# Fitting an antibody to the mixed surface of a methyltransferase

A surface that interleaves charged and nonpolar side chains poses a chemical problem: a binder must cover the nonpolar groups without stranding a charge or setting like charges side by side. The site considered here, on a class I SAM-dependent methyltransferase from Bacillota, presented such a mixture across a helix, strands and loops. The binder was an antibody Fv. All structures were generated by modelling, and all effects on binding were predicted by scoring those models, not measured.

Target sequence, possibly a single domain of the protein: MNEIFRQIPLYRFIMFCNETTMDKVVLDCGAGGNCPPLSLFSEYGYKTHGIEFDINQLKEANMYADEKNQDLNIEHGDMRYLKFEDETFSFVYSYNSVFHMRKEDVLKSINEMKRVLKPRGLILKIWKYCIKKLGY

Starting design: VH: EVQLVESGGGVVQPGRSLRLSCAASGFTIGDSVTHWVRQAPGRGLEWVAVIGAGSNKKHYVDSVKGRFTISRDNSKNTLYLQMNSLRAEDTAVYFCASDDGEEPPFINYWGQGTLVTVSS VL: DIQMTQSPSSLSASVGDRVTITCRASQSTSNPLNWYQQKPGKAPNLLIFADDNLQSGVPSRFSGSGSGTEFTLTISSLQPEDFAAYYCLQELIKSYTFGQGTRLEIK

In silico complex, binder last:
């Protein structure tokens, strides 16, 4: 029970998701790292998908999933350009995934998360970020 | 400079197998999303297969599922397409294509292609 | 699966003409769309990425627009070197779909 204690909002989010009648299909934007939260969703029977831009964090998440015999469907990608159809996911979240993004890129990422979310789906966004000025 | 160079094309009989190679330089193939795209003579482009960056995720067009396998060897910086049970409709120029691991992750680099002819 | 339909399938135009090529998706999607140029006997080259972003080194006479189900590529003043086939591509994580192509012939 690793970093999850510091991520109480994610535990509350999955509880809210569990209370819905929506299909159990979830997307994690920024899904990398050595203890991916999608592993918990998978244990609750969710069909999981994840997008991670940092190759090293992606490899860490896949190693973790392999050790647990889970297929989390975490792939390389850019959350500003989600390669999913509109209204694909019942649940979408991004947690601590947008550090040092420009304001325009943050907005584009939010719009993409909303685009792929089904009507009446649940979304969680908790970011600690520095918005950099346009032109870097 | 990013370069992709395909090899292994040729003339084969239906039902036989062939392996294509794509040597990459100027980027790390394991850190990029790489594809095979084909073009039958006088026809349009058709996407065939993809292998994901930093993962073992593979996806195929329906017409080749179960017959073709995309793979890579990171030590040789090389992408492969194993083509089994070849059919006449597989006759095409096969291109290797990649996003080189940079943002945004869209196909931006192409090889020159290698011709595969399946005929009796 | 999404089908991408390009129109026209072929087009003849004169140097200096404005040319428009359209791709339509069979299902409603707002996914970014890319445009490629392929000259005879050559590999494709990226012209436009994510609907309207001009790739580095591509002349400014090329522009892209659109969203949802309809996307366009425009050449504002056709040049002799623009004789080529043009393709749209929609990239989805599990499948990548090209339009059938448009042959542009210079009169």
């Amino acid at each position: 029970m690793n970093e999850i204690f510091r991520q109480i909002p994610l535990y509350r989010f999955i509880m809210f998701c569990n209370e819905t009648t929506m299909d159990k299909v979830v997307l994690d934007c920024g899904a990398g790292g050595n203890c991916p939260p999608l592993s918990l969703f998978s244990e609750y029977g969710y069909k999981t998908h994840g997008i991670e831009f940092d190759i090293n964090q992606l490899k860490e998440a896949n190693m973790y999933a392999d050790e647990k015999n889970q297929d989390l469907n975490i792939e390389h990608g850019d959350m500003r350009y989600l390669k999913f159809e509109d209204e694909t996911f019942s649940f979408v979240y991004s947690y601590n995934s947008v550090f040092h993004m420009r304001k325009e890129d943050v907005l584009k990422s939010i719009n993409e998360m909303k685009r792929v979310l089904k009507p009446r789906g649940l979304i969680l966004k908790i970011w600690k970020y520095c918005i950099k000025k346009l032109g870097y | 400079e990013v370069q992709l160079v395909e090899s292994g094309g040729g003339v084969v009989q239906p039902g036989r197998s062939l392996r294509l190679s794509c040597a990459a330089s100027g980027f790390t193939i394991g850190d990029s999303v790489t594809h095979w795209v084909r073009q039958a003579p006088g026809r349009g482009l058709e996407w065939v297969a993809v292998i994901g960056a930093g993962s073992n995720k593979k996806h195929y067009v329906d017409s080749v599922k179960g017959r073709f396998t995309i793979s890579r060897d990171n030590s040789k910086n090389t992408l492969y397409l194993q083509m089994n049970s070849l059919r006449a409709e597989d006759t095409a120029v096969y291109f290797c294509a990649s996003d080189d691991g940079e943002e945004p992750p869209f196909i931006n680099y192409w090889g020159q292609g290698t011709l595969v002819t399946v005929s009796s | 699966d999404i089908q991408m339909t390009q129109s026209p399938s072929s087009l003849s135009a004169s140097v200096g003409d404005r040319v428009t090529i359209t791709c339509r998706a069979s299902q409603s999607t707002s996914n970014p769309l890319n445009w490629y140029q392929q000259k005879p006997g050559k590999a494709p080259n990226l012209l436009i990425f994510a609907d309207d972003n001009l790739q580095s080194g591509v002349p400014s006479r090329f522009s892209g627009s659109g969203s949802g189900t309809e996307f366009t590529l425009t050449i504002s003043s056709l040049q002799p070197e623009d004789f080529a086939a043009y393709y749209c591509l929609q990239e989805l994580i599990k499948s990548y779909t090209f339009g059938q192509g448009t042959r542009l012939e210079i009169k």

Residues are numbered sequentially along each chain, not by an antibody numbering scheme.

In the starting model, heavy-chain CDR-H1 and CDR-H2 met the target helix bearing Ile55, Lys59 and Asn62, and CDR-H2 also reached target Asp71, Asn73 and Glu75. CDR-H3 and the light chain shared the target loop running from Asp78 to Asp86. Each step altered the running best, initially this design, and was judged against it.

## CDR-L3 and CDR-H3 around the target loop

In step 1, light-chain L92N was predicted to diminish binding. Leu92 had rested against target Phe84 and Glu85, whereas asparagine only grazed Lys83 and Glu85. Light-chain Pro32 gained contact with target Lys83, and heavy-chain His59 lost its hydrogen bond to target Glu75. A polar amide may have been a poor neighbor for the phenylalanine ring. The starting design was retained.

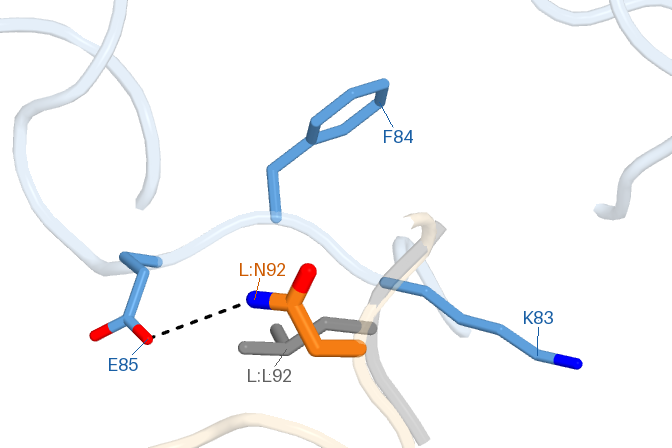
Light-chain L92N near target Lys83, Phe84 and Glu85, with the old side chain in gray, the new one in orange and target residues in blue. Only one of the repeated predictions is pictured each time, with dashes for its possible hydrogen bonds; the text goes by what most predictions agree on, which may be fewer bonds.

Step 2, heavy-chain G101I, was predicted to stabilize the complex and became the running best. Neither residue at this CDR-H3 position made lasting contact with the target. Elsewhere, heavy-chain Asp99 formed a salt bridge with target Lys83 and heavy-chain Lys57 settled against target Asn73, although the His59 hydrogen bond was lost here too. The benefit was probably indirect: a branched residue has less backbone freedom than glycine and may have helped to position the loop.

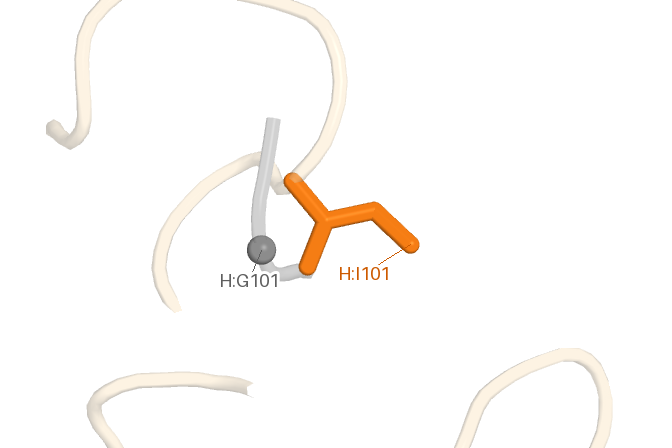
Heavy-chain G101I, with no target residue close enough to be drawn.

## CDR-L1 beside Glu85 and Asp86

Light-chain S30D, in step 3, was inferior by the score and was discarded. In the running best, Ser30 lay against target Arg115. The aspartate did not pair with that arginine, and instead sat close to target Asp86. Repulsion between the carboxylates was the likely cost.

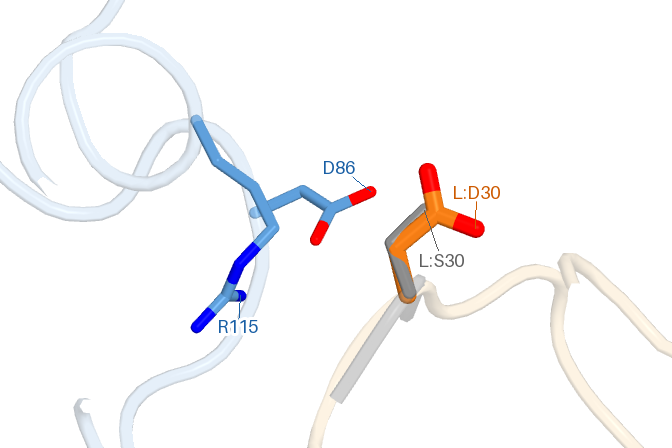
Light-chain S30D with target Asp86 and Arg115.

In step 4, light-chain N31E was predicted to diminish binding sharply, and it too was dropped. Asn31 had only skimmed target Leu82, Phe84 and Arg115, but the longer glutamate pressed against target Glu85, again bringing negative charges together. These two steps suggested that the target's acidic pair mattered more to CDR-L1 than the nearby arginine did.

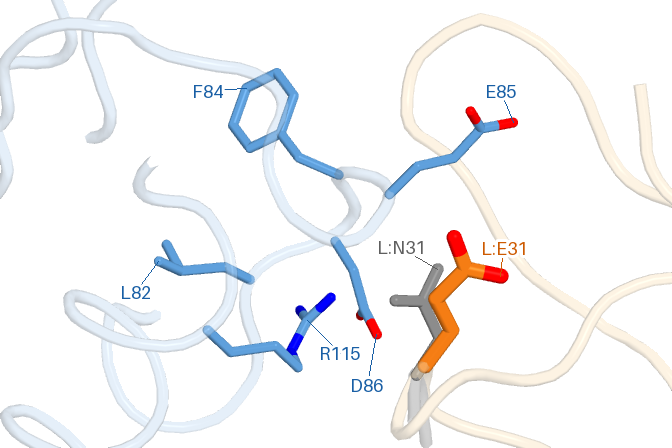
Light-chain N31E with target Leu82, Phe84, Glu85, Asp86 and Arg115.

## From the helix face to the central strand

Step 5 introduced heavy-chain G54K, which was predicted to destabilize the complex severely and was not kept. Gly54, in CDR-H2, had made a backbone hydrogen bond to target Asn62. The lysine variant could not be placed reliably on the target, so its contacts were unknown. A long, positive side chain might have been hard to accommodate against a helix carrying Leu58 and Lys59.

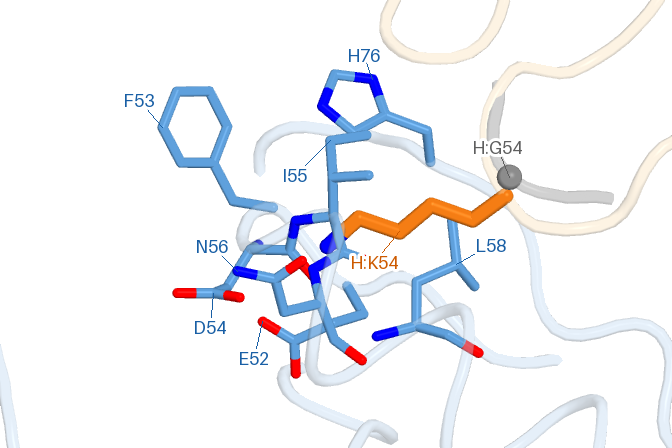
Heavy-chain G54K laid onto the earlier design's pose, with target Glu52, Phe53, Asp54, Ile55, Asn56, Leu58 and His76.

Step 6 combined heavy-chain D31E/P105Y with light-chain Y96L and was inferior by the score. Glu31 preserved the aspartate's contact with target Ile55 and its salt bridge to Lys59, while also leaning on that lysine. Tyr105 kept the proline's backbone hydrogen bond to target Lys83 and its contacts with His76 and Asp78, but not Gly77. Leu96 lacked the tyrosine's marginal contact with Lys83.

Elsewhere, light-chain Ser30 and Leu92 gained contacts with target Asp86 and Lys83, respectively, while heavy-chain Ala53 and Lys57 lost their packing against target His76 and Asn73. No single replacement could be blamed, and none was carried forward.

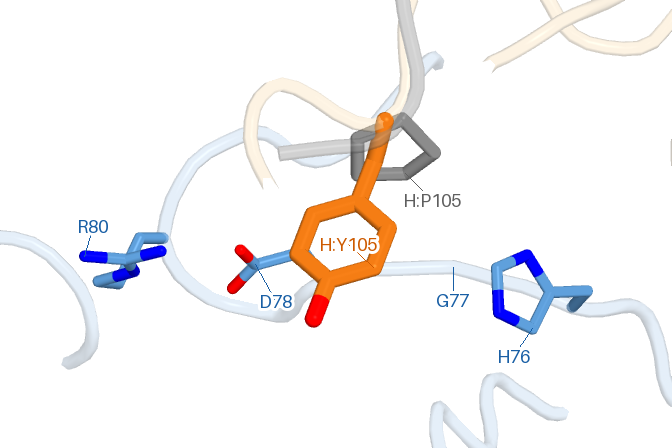
Heavy-chain P105Y with target His76, Gly77, Asp78 and Arg80.

Heavy-chain G54V, in step 7, was predicted to boost binding and was adopted. In place of the glycine's backbone hydrogen bond, valine nestled against target Leu58, Lys59 and Asn62. Hydrogen bonds also appeared between heavy-chain Ser55 and target Glu75, and between light-chain Asn31 and the backbone of target Phe84. The contrast with lysine suggested that the helix had room for a compact, nonpolar group, able to cover the leucine and the hydrocarbon part of Lys59.

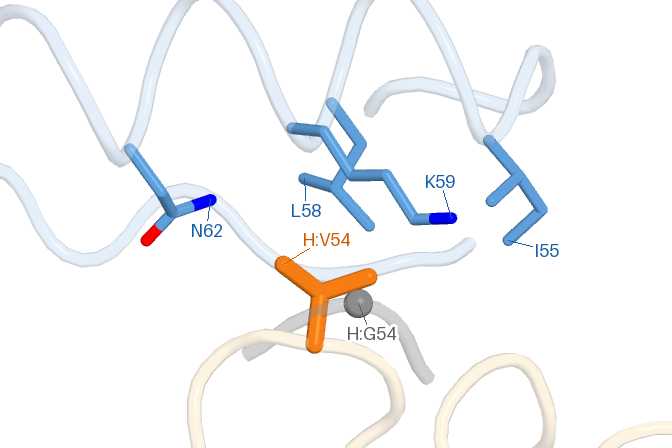
Heavy-chain G54V with target Ile55, Leu58, Lys59 and Asn62.

In step 8, heavy-chain G52K left predicted binding essentially unchanged. Glycine had scarcely reached target Glu75, whereas lysine lay along it and formed a salt bridge, and light-chain Ile93 gained packing against target Lys83. However, heavy-chain Ser55 and Lys57 lost their contacts with Glu75, and heavy-chain Glu103 lost its salt bridge to target Arg80. Gains and losses apparently cancelled, and the running best stood.

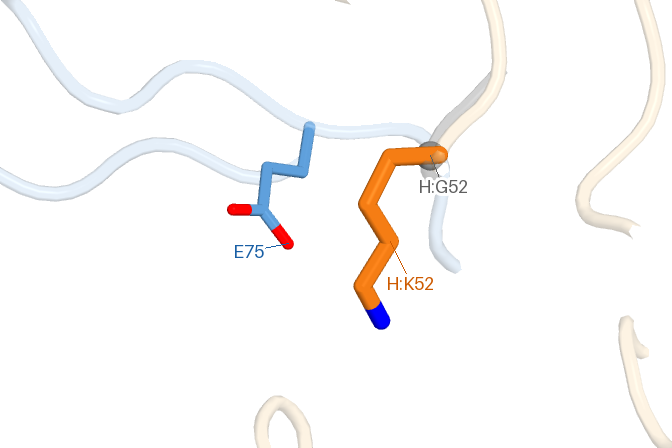
Heavy-chain G52K with target Glu75.

Step 9, heavy-chain G52K/D99E/E102N, was superior by the score, and all three replacements were carried forward. Lys52 again paired with target Glu75, and the same Ser55, Lys57 and Glu103 contacts disappeared. Glu99 maintained the salt bridge to target Lys83, and Asn102, like the glutamate before it, only brushed target Phe53. Heavy-chain Ile101 now touched target Ile55 and made a backbone hydrogen bond to His76.

Since G52K alone had been neutral, the gain seemed to require one or both CDR-H3 replacements. A longer side chain at 99 or the removal of charge at 102 might have let the loop settle closer, but their contributions were not separated.

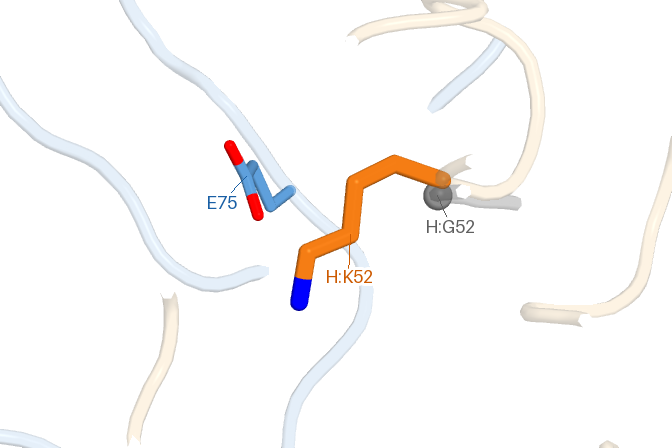
Heavy-chain G52K, one of the replacements in this step, with target Glu75.

Heavy-chain N102T made no appreciable difference to the score in step 10 and was not adopted. Threonine, like asparagine, remained at the fringe of target Phe53, so little distinguished these small, neutral side chains.

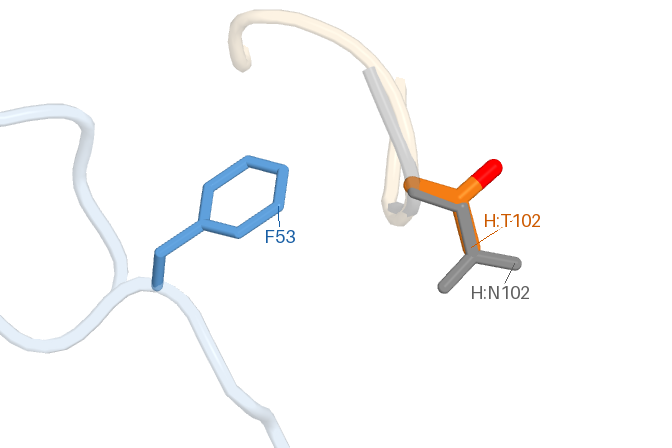
Heavy-chain N102T with target Phe53.

In step 11, heavy-chain V54I was likewise level by the score. Isoleucine covered the same target residues as valine: Leu58, Lys59 and Asn62. Its extra carbon evidently fitted but found nothing new to engage, and valine stayed.

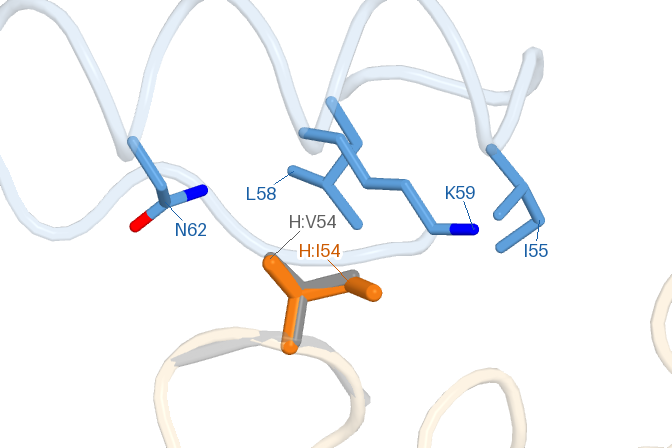
Heavy-chain V54I with target Ile55, Leu58, Lys59 and Asn62.

## CDR-H1 and the light-chain loops

Step 12, heavy-chain V33S, was predicted to stabilize the complex and gave a new running best. Neither valine nor serine had a persistent target contact. Heavy-chain Ser55 regained its hydrogen bond to target Glu75, while Lys52 lost its salt bridge to that residue. A smaller, polar side chain may have let the neighboring loop adjust, but the contacts did not clearly explain the gain.

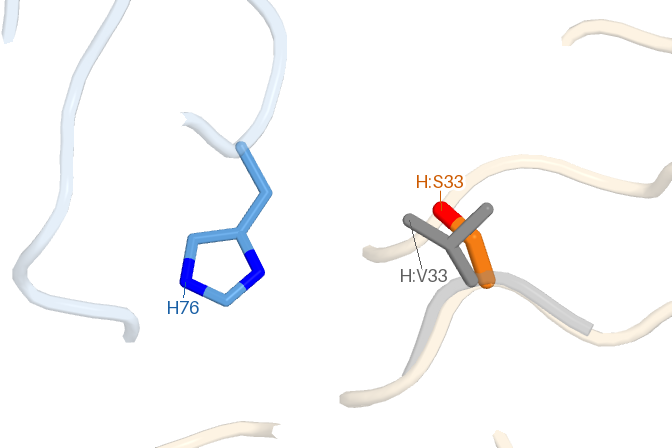
Heavy-chain V33S with target His76.

Predicted binding held steady with light-chain T29I in step 13, and the replacement was set aside. Threonine had grazed target Glu85 and Asp86, and isoleucine grazed only Asp86. Added nonpolar bulk presumably had little to cover at this acidic edge.

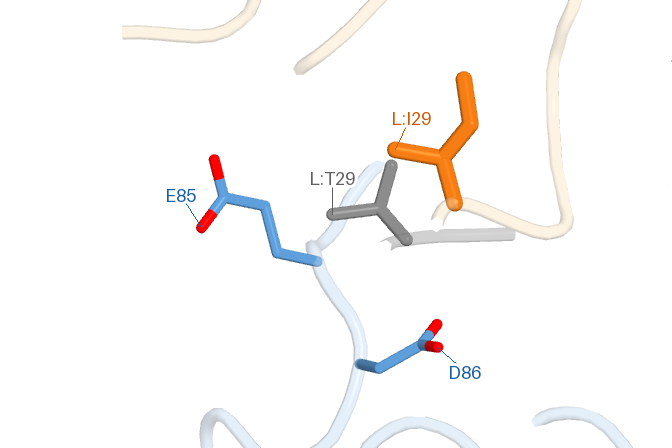
Light-chain T29I with target Glu85 and Asp86.

In step 14, heavy-chain D31N scored about the same as the running best, which kept its aspartate. Asparagine preserved the contact with target Ile55 and exchanged the salt bridge to Lys59 for a hydrogen bond. A neutral polar partner therefore appeared sufficient for this lysine.

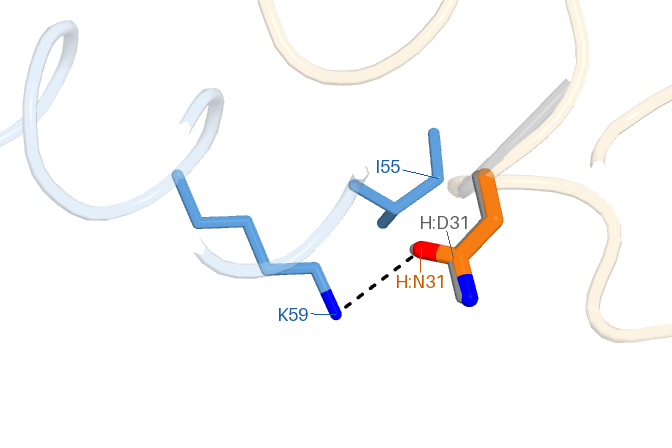
Heavy-chain D31N with target Ile55 and Lys59.

Light-chain I93F, in step 15, was predicted neither to boost nor to diminish binding, and was not kept. Phenylalanine retained the contacts with target Glu75 and Phe84 and the hydrogen bond between the backbone and that of Lys83. It no longer packed against Lys83, and light-chain Pro32 lost contact with target Leu82. A main-chain bond can survive a change of side chain, which may explain the tolerance.

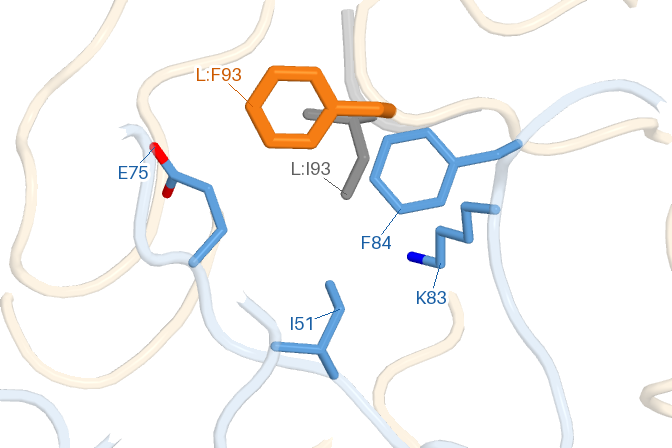
Light-chain I93F with target Ile51, Glu75, Lys83 and Phe84.

In step 16, light-chain L92G had no clear effect on the score, and leucine remained. Its packing against target Lys83, Phe84 and Glu85 dwindled to a faint contact with Lys83. Heavy-chain Lys52 and light-chain Ile93 also withdrew from target Glu75, and light-chain Pro32 from Leu82. In apparent compensation, light-chain Thr29 and the Ser30 backbone hydrogen-bonded to target Glu85, and heavy-chain Pro104 met target Asp78. Lost packing alone was thus an unlikely explanation for step 1, although the two replacements were made in different backgrounds.

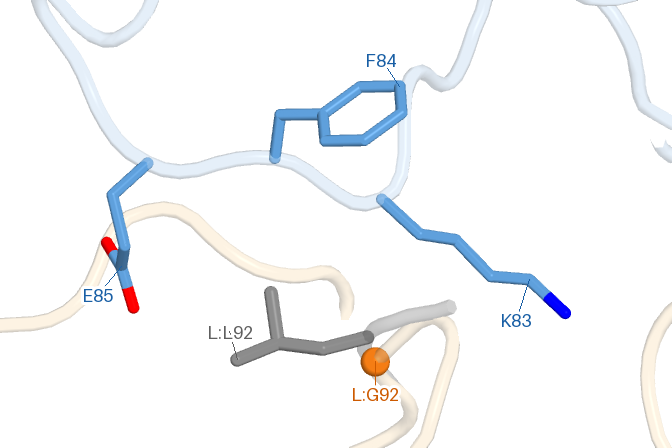
Light-chain L92G with target Lys83, Phe84 and Glu85.

## The interface as a whole

The best design overall came from step 12. It carried heavy-chain V33S/G52K/G54V/D99E/G101I/E102N with the original light chain, was far superior to the start by the score, and had a confidently modelled interface.

Final design: VH: EVQLVESGGGVVQPGRSLRLSCAASGFTIGDSSTHWVRQAPGRGLEWVAVIKAVSNKKHYVDSVKGRFTISRDNSKNTLYLQMNSLRAEDTAVYFCASEDINEPPFINYWGQGTLVTVSS VL: DIQMTQSPSSLSASVGDRVTITCRASQSTSNPLNWYQQKPGKAPNLLIFADDNLQSGVPSRFSGSGSGTEFTLTISSLQPEDFAAYYCLQELIKSYTFGQGTRLEIK

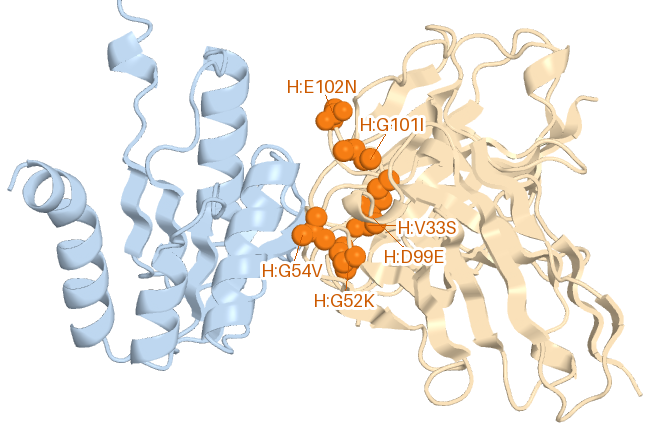
The whole final complex, with the target in pale blue, the binder in pale orange and the side chains that differ from the start as orange spheres.

The predictions favored a binder that surrounded the target loop. Target Lys83 took salt bridges from heavy-chain Glu99 and light-chain Glu91, and hydrogen bonds from the backbones of heavy-chain Pro105 and light-chain Ile93. Target Tyr81 was covered by heavy-chain Pro104 and Phe106 and light-chain Pro32 and Ala50. Target Phe84 met light-chain Leu92 and Ile93, where glycine and phenylalanine, respectively, were tolerated.

On the helix, the predictions favored valine or isoleucine at heavy-chain 54, and aspartate or asparagine at heavy-chain 31 to meet target Lys59. Between helix and loop, heavy-chain Lys57 paired with target Asp71 and Asn73, while Lys52 and Ser55 met target Glu75. Isoleucine at heavy-chain 101 and serine at 33 were also preferred, probably in part for shaping the loops.

The predictions disfavored acidic residues at light-chain 30 and 31 beside target Glu85 and Asp86, lysine at heavy-chain 54, and asparagine at light-chain 92.